The starting design was a 63-residue minibinder that laid its second helix across the chemotaxis protein CheW, on a surface made mostly of strands and loops. All structures and shifts in binding described here were computed, and none was checked by experiment.

Target sequence: MNDKSTATGTGGEFLSFALGEEHYGVDILKVQEIRGYDSVTRLPDAPDYIKGVINLRGTIVPVIDLRLKLRLKEARYDAFTVMIVLNVEDRVVGIVVDSVSDVIPLNDDQIRPTPEFGAAVDTRFISGIGTQDDRMLILLDIETLLDSTELGQQQLAEEAA

Starting binder: QLDVNYTPADDREARRMAREGGFPLEYARKYVRLMLYIAKRHAEKRAEREAVARGKTPPHHHR

Predicted structure:
């Protein structure tokens, strides 16, 4: 019943962004805002994919570099570098990506489940593959991405106190 | 391209973002349009949730 309403494996609108040579998508309903990447306040002892934190209108928001988390090319920052602020079930996180492109509508038959790639590819963070007009969009599973980080647990513990 | 109400105030915001963030201006304008569209969709979804919660039934029933 409620599984039909999730955007992770069903149609919806996706913010398209570049990460390396591939294009990725995230449900726009999970996007709180988009901003140019600026400096962050670094956290000591955080995993390398945790760039640091920002103060977003009084809320401390962790910033994850997806290029490092997914073990892609070395992160570089230029005028196109963007931070996408996501809000997932009261957890707010920034993700750094190479650039943003468009909003892409996909219906159910344009989204296929992620095939099993074996041990070489961690598909936990991929909810599906969208295709439109010969273009491929790798759809992120943001909930699983957040669950795989220790910073998400730290955020939850502070909020519960 | 997304069809949103892009006003002079939105263009002032884009110019501010370009100056402060180091974005080329055309990309700042694109980001403002994206943000406007996303905000519109969030507001529509919030209104739908609030209507359902208040009525305890799907939106087919008038309030």
């Amino acid at each position: 019943m409620n599984d039909k309403s999730t955007a992770t494996g069903t149609g919806g609108e996706f913010l398209s962004f570049a990460l390396g040579e591939e294009h990725y998508g995230v449900d726009i309903l999970k996007v709180q805002e988009i901003r140019g990447y600026d400096s962050v306040t670094r956290l000591p002892d955080a995993p390398d994919y945790i760039k640091g934190v920002i103060n977003l209108r009084g809320t401390i928001v962790p910033v994850i570099d997806l290029r490092l988390k997914l073990r892609l090319k070395e992160a570089r920052y230029d005028a196109f570098t963007v931070m996408i602020v996501l809000n997932v079930e009261d957890r707010v996180v920034g993700i750094v990506v190479d650039s943003v492109s468009d909003v892409i509508p996909l219906n159910d038959d344009q989204i296929r489940p992620t095939p099993e790639f074996g041990a070489a590819v961690d598909t936990r963070f991929i909810s599906g593959i969208g295709t439109q007009d010969d273009r491929m969009l790798i759809l992120l599973d943001i909930e699983t991405l957040l669950d795989s980080t220790e910073l998400g647990q730290q955020q939850l513990a502070e909020e519960a106190a | 391209q997304l069809d949103v109400n892009y006003t002079p105030a939105d263009d002032r915001e884009a110019r501010r973002m370009a100056r402060e963030g180091g974005f080329p201006l055309e990309y700042a304008r694109k980001y403002v349009r994206l943000m406007l569209y996303i905000a519109k969709r969030h507001a529509e979804k919030r209104a739908e949730r609030e209507a359902v919660a208040r009525g305890k039934t799907p939106p087919h029933h008038h309030r």

Along that helix, the binder's Tyr31, Leu34, Met35 and Ile38 covered a hydrophobic patch that included the target's Leu15, Val31, Ile34, Val82 and Val100. Further on, binder Tyr37 and Arg41 paired with target Glu13, while binder His42 and Lys45 lay against the target helix carrying Ile28 and Leu29. At the other end, binder Phe23, Pro24 and Tyr27 met the target loop containing Ala79 and Phe80.

With F23P in place, the target was predicted to be engaged less well than by the starting design, which stayed the current lead. Phe23, in the loop before the binder's second helix, had rested against target Gly36 and Ala79. The mutant could not be placed reliably, so I can only infer that losing the ring, or restricting the backbone with proline, was costly.

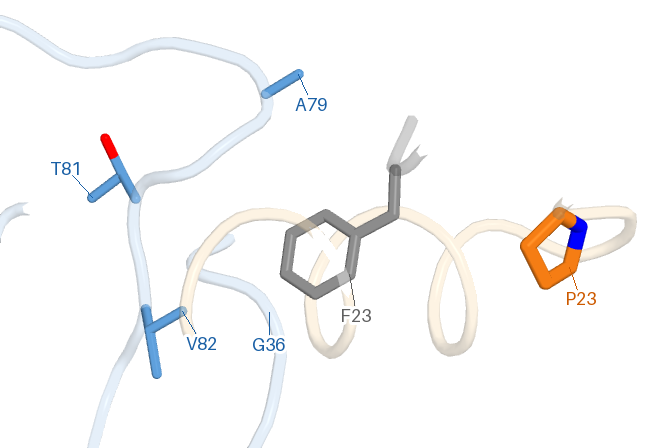
F23P laid onto the earlier pose, with the old side chain gray, the new one orange, and target Gly36, Ala79, Thr81 and Val82 blue. Throughout, dashed lines are the polar contacts of just the one model drawn; only those that persist from model to model count as bonds in the text.

The G21N mutant was computed to bind more strongly and became the current lead. Gly21, in the binder's first helix, had no lasting target contact, and asparagine only grazed target Ala79. Meanwhile, binder Tyr31 left target Val82 and Val100 to lie against target Ile34 and hydrogen-bond to the backbone there and at Arg35. The benefit may therefore have been indirect.

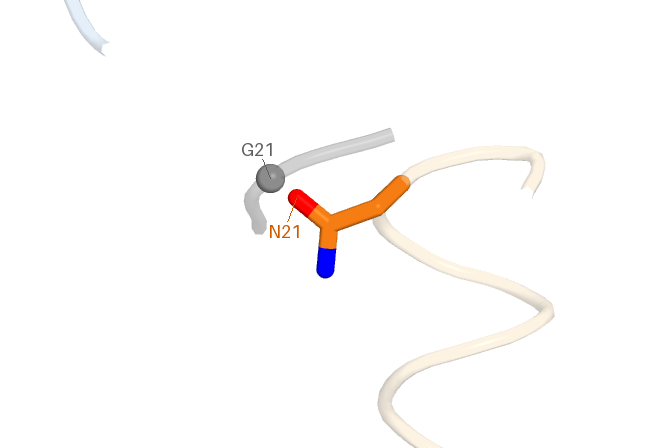
G21N, with no target residue close enough to be drawn.

L34A/I38W left the binder's predicted hold far looser than the current lead's and was dropped. In the middle of the interface helix, Leu34 had touched target Leu15, Val100 and Asp102, and Ile38 had touched target Val31. No trustworthy pose emerged. Alanine may have left a cavity and tryptophan may have been too bulky, but their effects could not be separated.

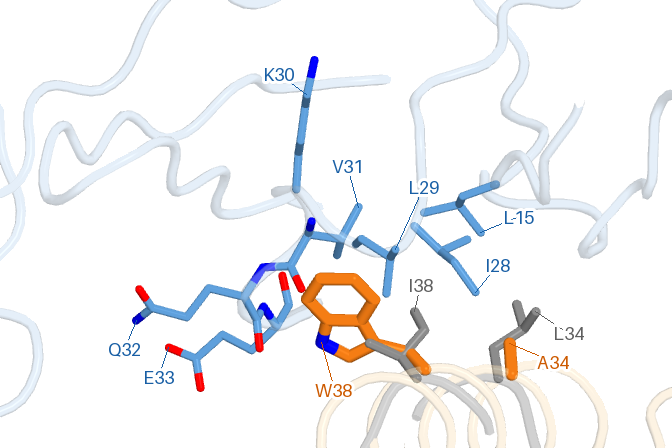
L34A/I38W laid onto the earlier pose, with target Leu15 and Ile28 through Glu33.

With M35N, modelled engagement of the target improved, and the change joined G21N in the current lead. Met35 had only brushed target Ile34, whereas Asn35 sat against it and hydrogen-bonded to its backbone. A short amide can satisfy an exposed backbone group on a strand, which plausibly explains the gain. Binder Leu34 also reached target Ile34, and binder Tyr31 regained target Val82.

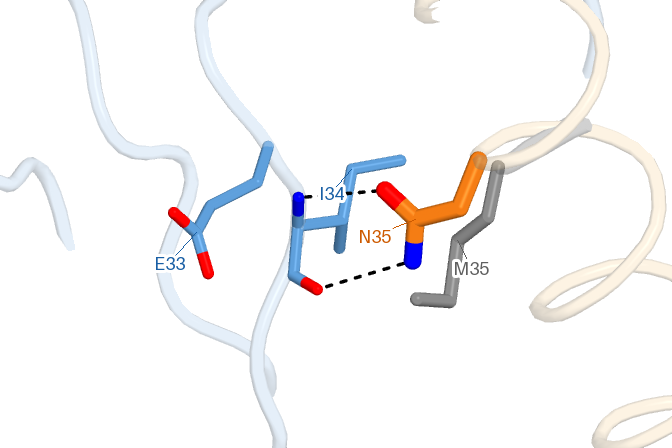
M35N beside target Glu33 and Ile34.

The Q1Y/F23N mutant was predicted to bind far less strongly than the current lead. At the binder's N-terminus, tyrosine lost glutamine's faint contact with target Asp102. Asn23 hydrogen-bonded to the backbone of target Ala79 but gave up the ring's packing against Ala79 and Phe80. That looks like a poor exchange for buried hydrophobic surface, although neither change was tested alone.

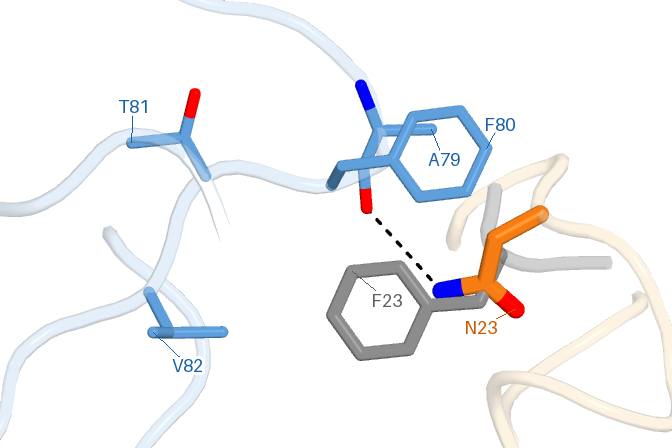
F23N with target Ala79, Phe80, Thr81 and Val82.

P58D left the computed hold about as it was, and the change was not kept. The position lay in the binder's C-terminal loop, where neither proline nor aspartate stayed in contact with the target, so the added charge presumably had little to act on.

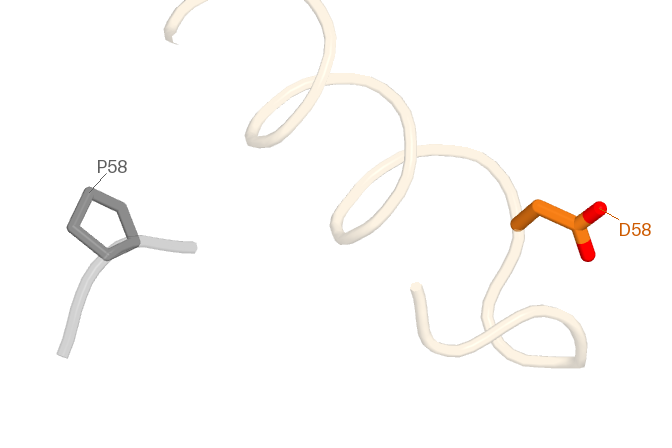
P58D, with the old binder laid onto the new pose and no target residue near enough to draw.

With L2F/N35I in place, predicted engagement was far worse than for the current lead. Binder Leu2 had leaned on target Val103, and binder Asn35 had bonded to the backbone of target Ile34. An isoleucine side chain cannot make that bond, and phenylalanine might have fitted poorly. With paired changes and no dependable pose, the cause stayed uncertain.

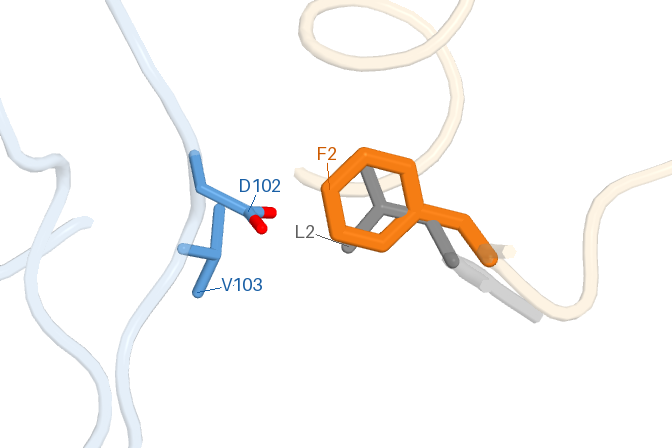
L2F near target Asp102 and Val103.

The Q1N mutant was expected to bind about as strongly as the current lead and was set aside. Shortening the binder's first side chain removed its glancing contact with target Asp102, which suggests that this contact contributed little.

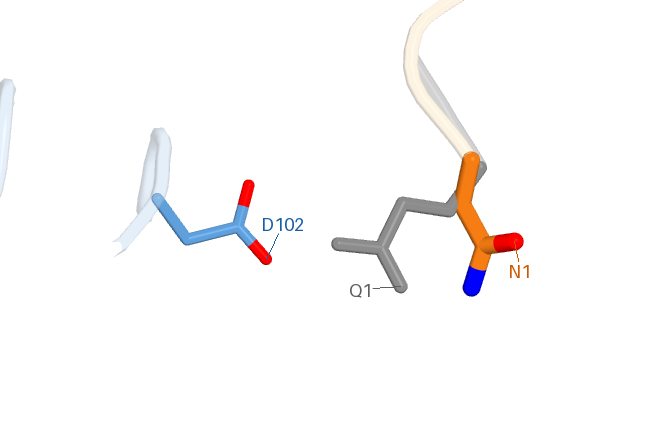
Q1N with target Asp102.

N35L made the modelled hold far looser than the current lead's. Leucine still touched target Ile34, but the backbone hydrogen bond disappeared. Binder Tyr31 also lost target Val82, and binder Ile38 lost target Ile34. Since leucine is close to asparagine in size and shape, the polar amide seems to be what mattered, a reading that also fits the methionine and isoleucine results.

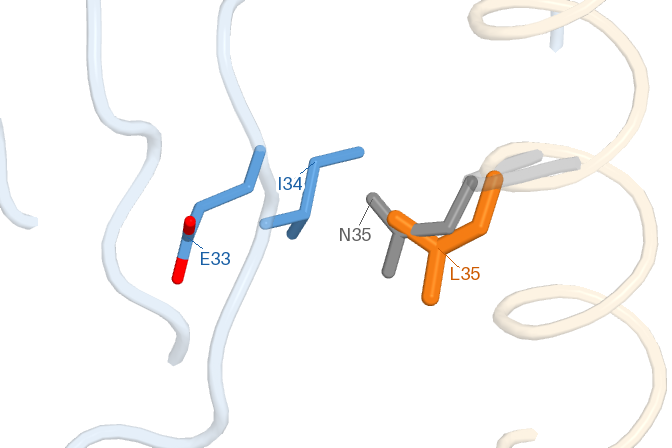
N35L beside target Glu33 and Ile34.

With H42E, the target was computed to be engaged far less well than by the current lead. Binder His42 had hydrogen-bonded to the backbone of target Ile28 and Val31 while resting on Leu29. Glutamate merely skimmed target Val31 and Gln32, and a new bond from binder Lys45 to the backbone of target Leu29 did not compensate. A carboxylate has no ring to pack and cannot donate hydrogen bonds, which probably made it a poor substitute.

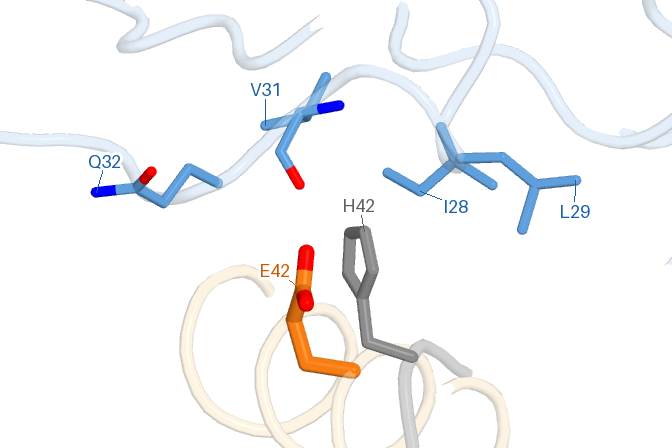
H42E among target Ile28, Leu29, Val31 and Gln32.

The I38K mutant was predicted to bind far more weakly than the current lead. Binder Ile38 had sat against target Val31 and Ile34. Lysine reached target Ile28, Val31 and Gln32 and bonded to the Gln32 backbone, but binder Leu34 lost target Ile34 and binder Tyr37 lost target Ile28. Placing a charge in this greasy patch and disturbing the neighbours likely cost more than the new bond returned.

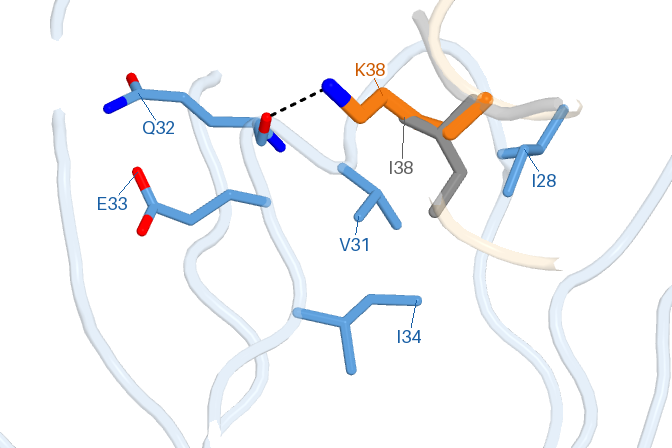
I38K with target Ile28, Val31, Gln32, Glu33 and Ile34.

T57K left the expected hold essentially unchanged, so the current lead stood. Neither threonine nor lysine at this spot in the binder's tail made a persistent target contact, consistent with a position outside the interface.

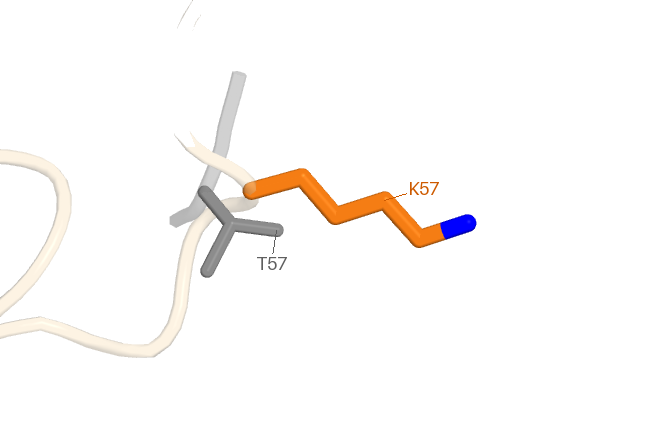
T57K, with no target residue within drawing distance.

With Y31I/K45V in place, predicted engagement was better, and both changes were carried into the current lead. Binder Ile31 kept contact with target Ile34 but gave up tyrosine's packing on Arg35 and Val82 and its bonds to the backbone of Ile34 and Gly36. Binder Val45 touched target Leu29, as lysine had. Elsewhere, binder Phe23 gained target Gly36 and binder Tyr27 gained target Val82, while binder Ile38 lost target Ile34. The smaller residue at 31 may have let nearby rings settle in, or valine may have suited the leucine better, but neither can be credited alone.

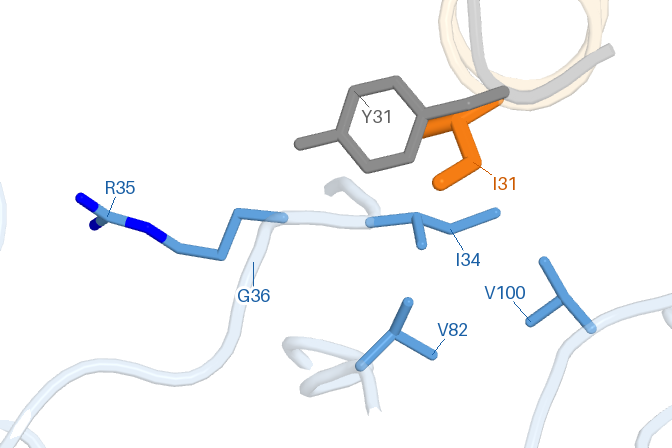
Y31I with target Ile34, Arg35, Gly36, Val82 and Val100.

The R41T mutant was modelled as binding about as strongly as the current lead and was not adopted. Threonine kept arginine's contact with target Ile28 but lost the salt bridge to target Glu13, while binder Ile38 regained target Ile34. Either the bridge was worth little, as is common near solvent, or the extra packing offset its loss.

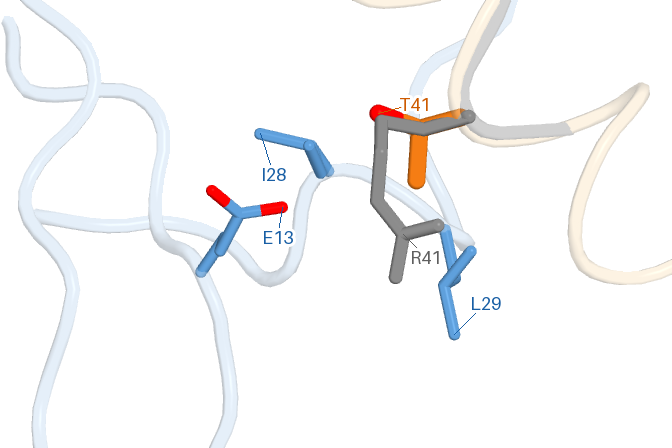
R41T near target Glu13, Ile28 and Leu29.

I31V left the predicted hold much as it was, and isoleucine stayed. Both of these branched binder side chains lay against target Ile34, so the extra carbon of isoleucine appeared dispensable.

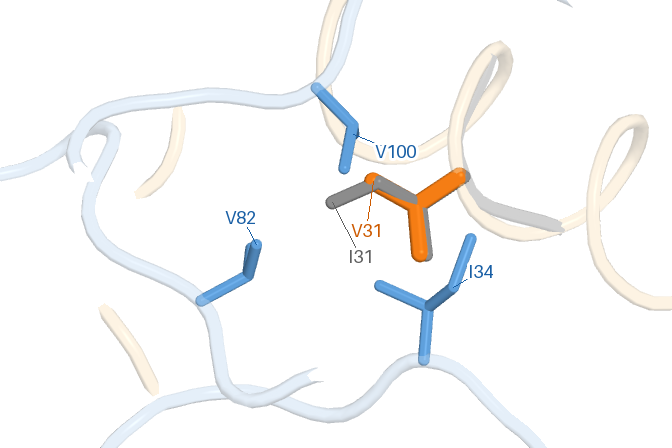
I31V with target Ile34, Val82 and Val100.

With N21L, computed engagement roughly matched the current lead's, and asparagine was retained. Binder Asn21 had by now been lightly touching target Gly36, Tyr37 and Ala79. Leucine settled against target Gly36 as binder Phe23 lost that contact, and binder Ile38 picked up target Ile34. The tie suggests that position 21 did not specifically need an amide.

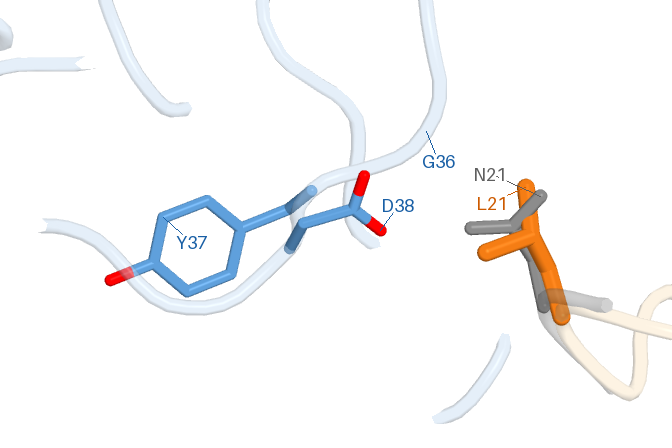
N21L beside target Gly36, Tyr37 and Asp38.

The F23Y/V45I mutant was predicted to bind about as strongly as the current lead and did not replace it. Binder Tyr23 kept the ring's contacts with target Gly36, Ala79, Phe80 and Val82, added Thr81, and hydrogen-bonded to the backbone of target Tyr37 and Thr81. Binder Ile45 met target Leu29 just as valine had. The new bonds may only have repaid the cost of taking the hydroxyl out of water, though the two changes could also have cancelled.

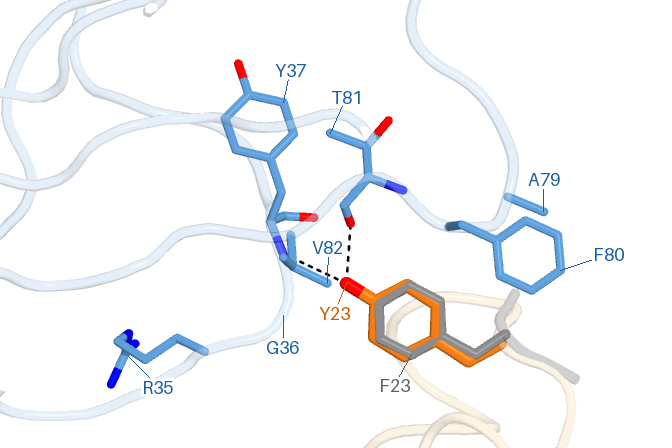
F23Y with target Arg35 through Tyr37 and Ala79 through Val82.

The best design overall carried G21N/Y31I/M35N/K45V. It was predicted to bind far better than the start, with a confidently modelled interface.

Final binder: QLDVNYTPADDREARRMARENGFPLEYARKIVRLNLYIAKRHAEVRAEREAVARGKTPPHHHR

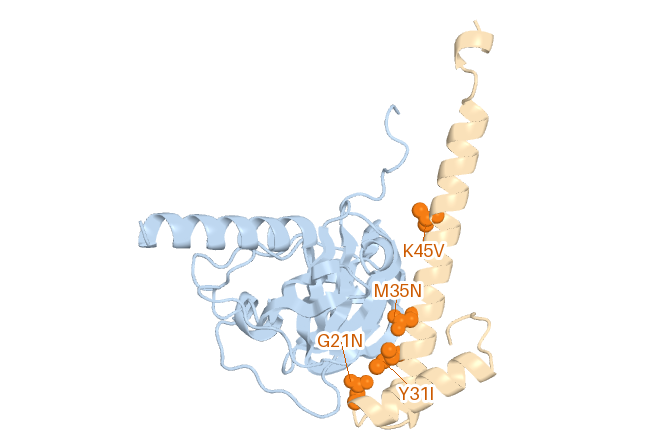
The whole final complex, with the target pale blue, the binder pale orange, and side chains that differ from the start as orange spheres.

Against CheW, the predictions favored a helix with a hydrophobic centre and polar side chains placed to meet the target's backbone. Binder Leu34 and Ile38 covered the patch around target Leu15, Ile28, Val31 and Val100, with isoleucine or valine at binder position 31 against target Ile34. The clearest polar preferences were binder Asn35, bonded to the backbone of target Ile34, and binder His42, bonded to that of target Ile28 and Val31. Binder position 23 did best with an aromatic ring beside target Ala79 and Phe80.

Binder Tyr27, Lys30 and Tyr37 also hydrogen-bonded to the target in the final model but were never varied, so their worth is unknown. Valine or isoleucine appeared acceptable at binder position 45, and the single changes at 1, 41, 57 and 58 made little predicted difference.

The predictions argued against proline at binder position 23, a hydrophobic residue at 35, lysine at 38 and glutamate at 42. F23N, L34A, I38W and L2F also deserve caution, though each was seen only alongside another change. An added hydrogen bond did not reliably improve predicted binding, especially where it came at the expense of hydrophobic packing.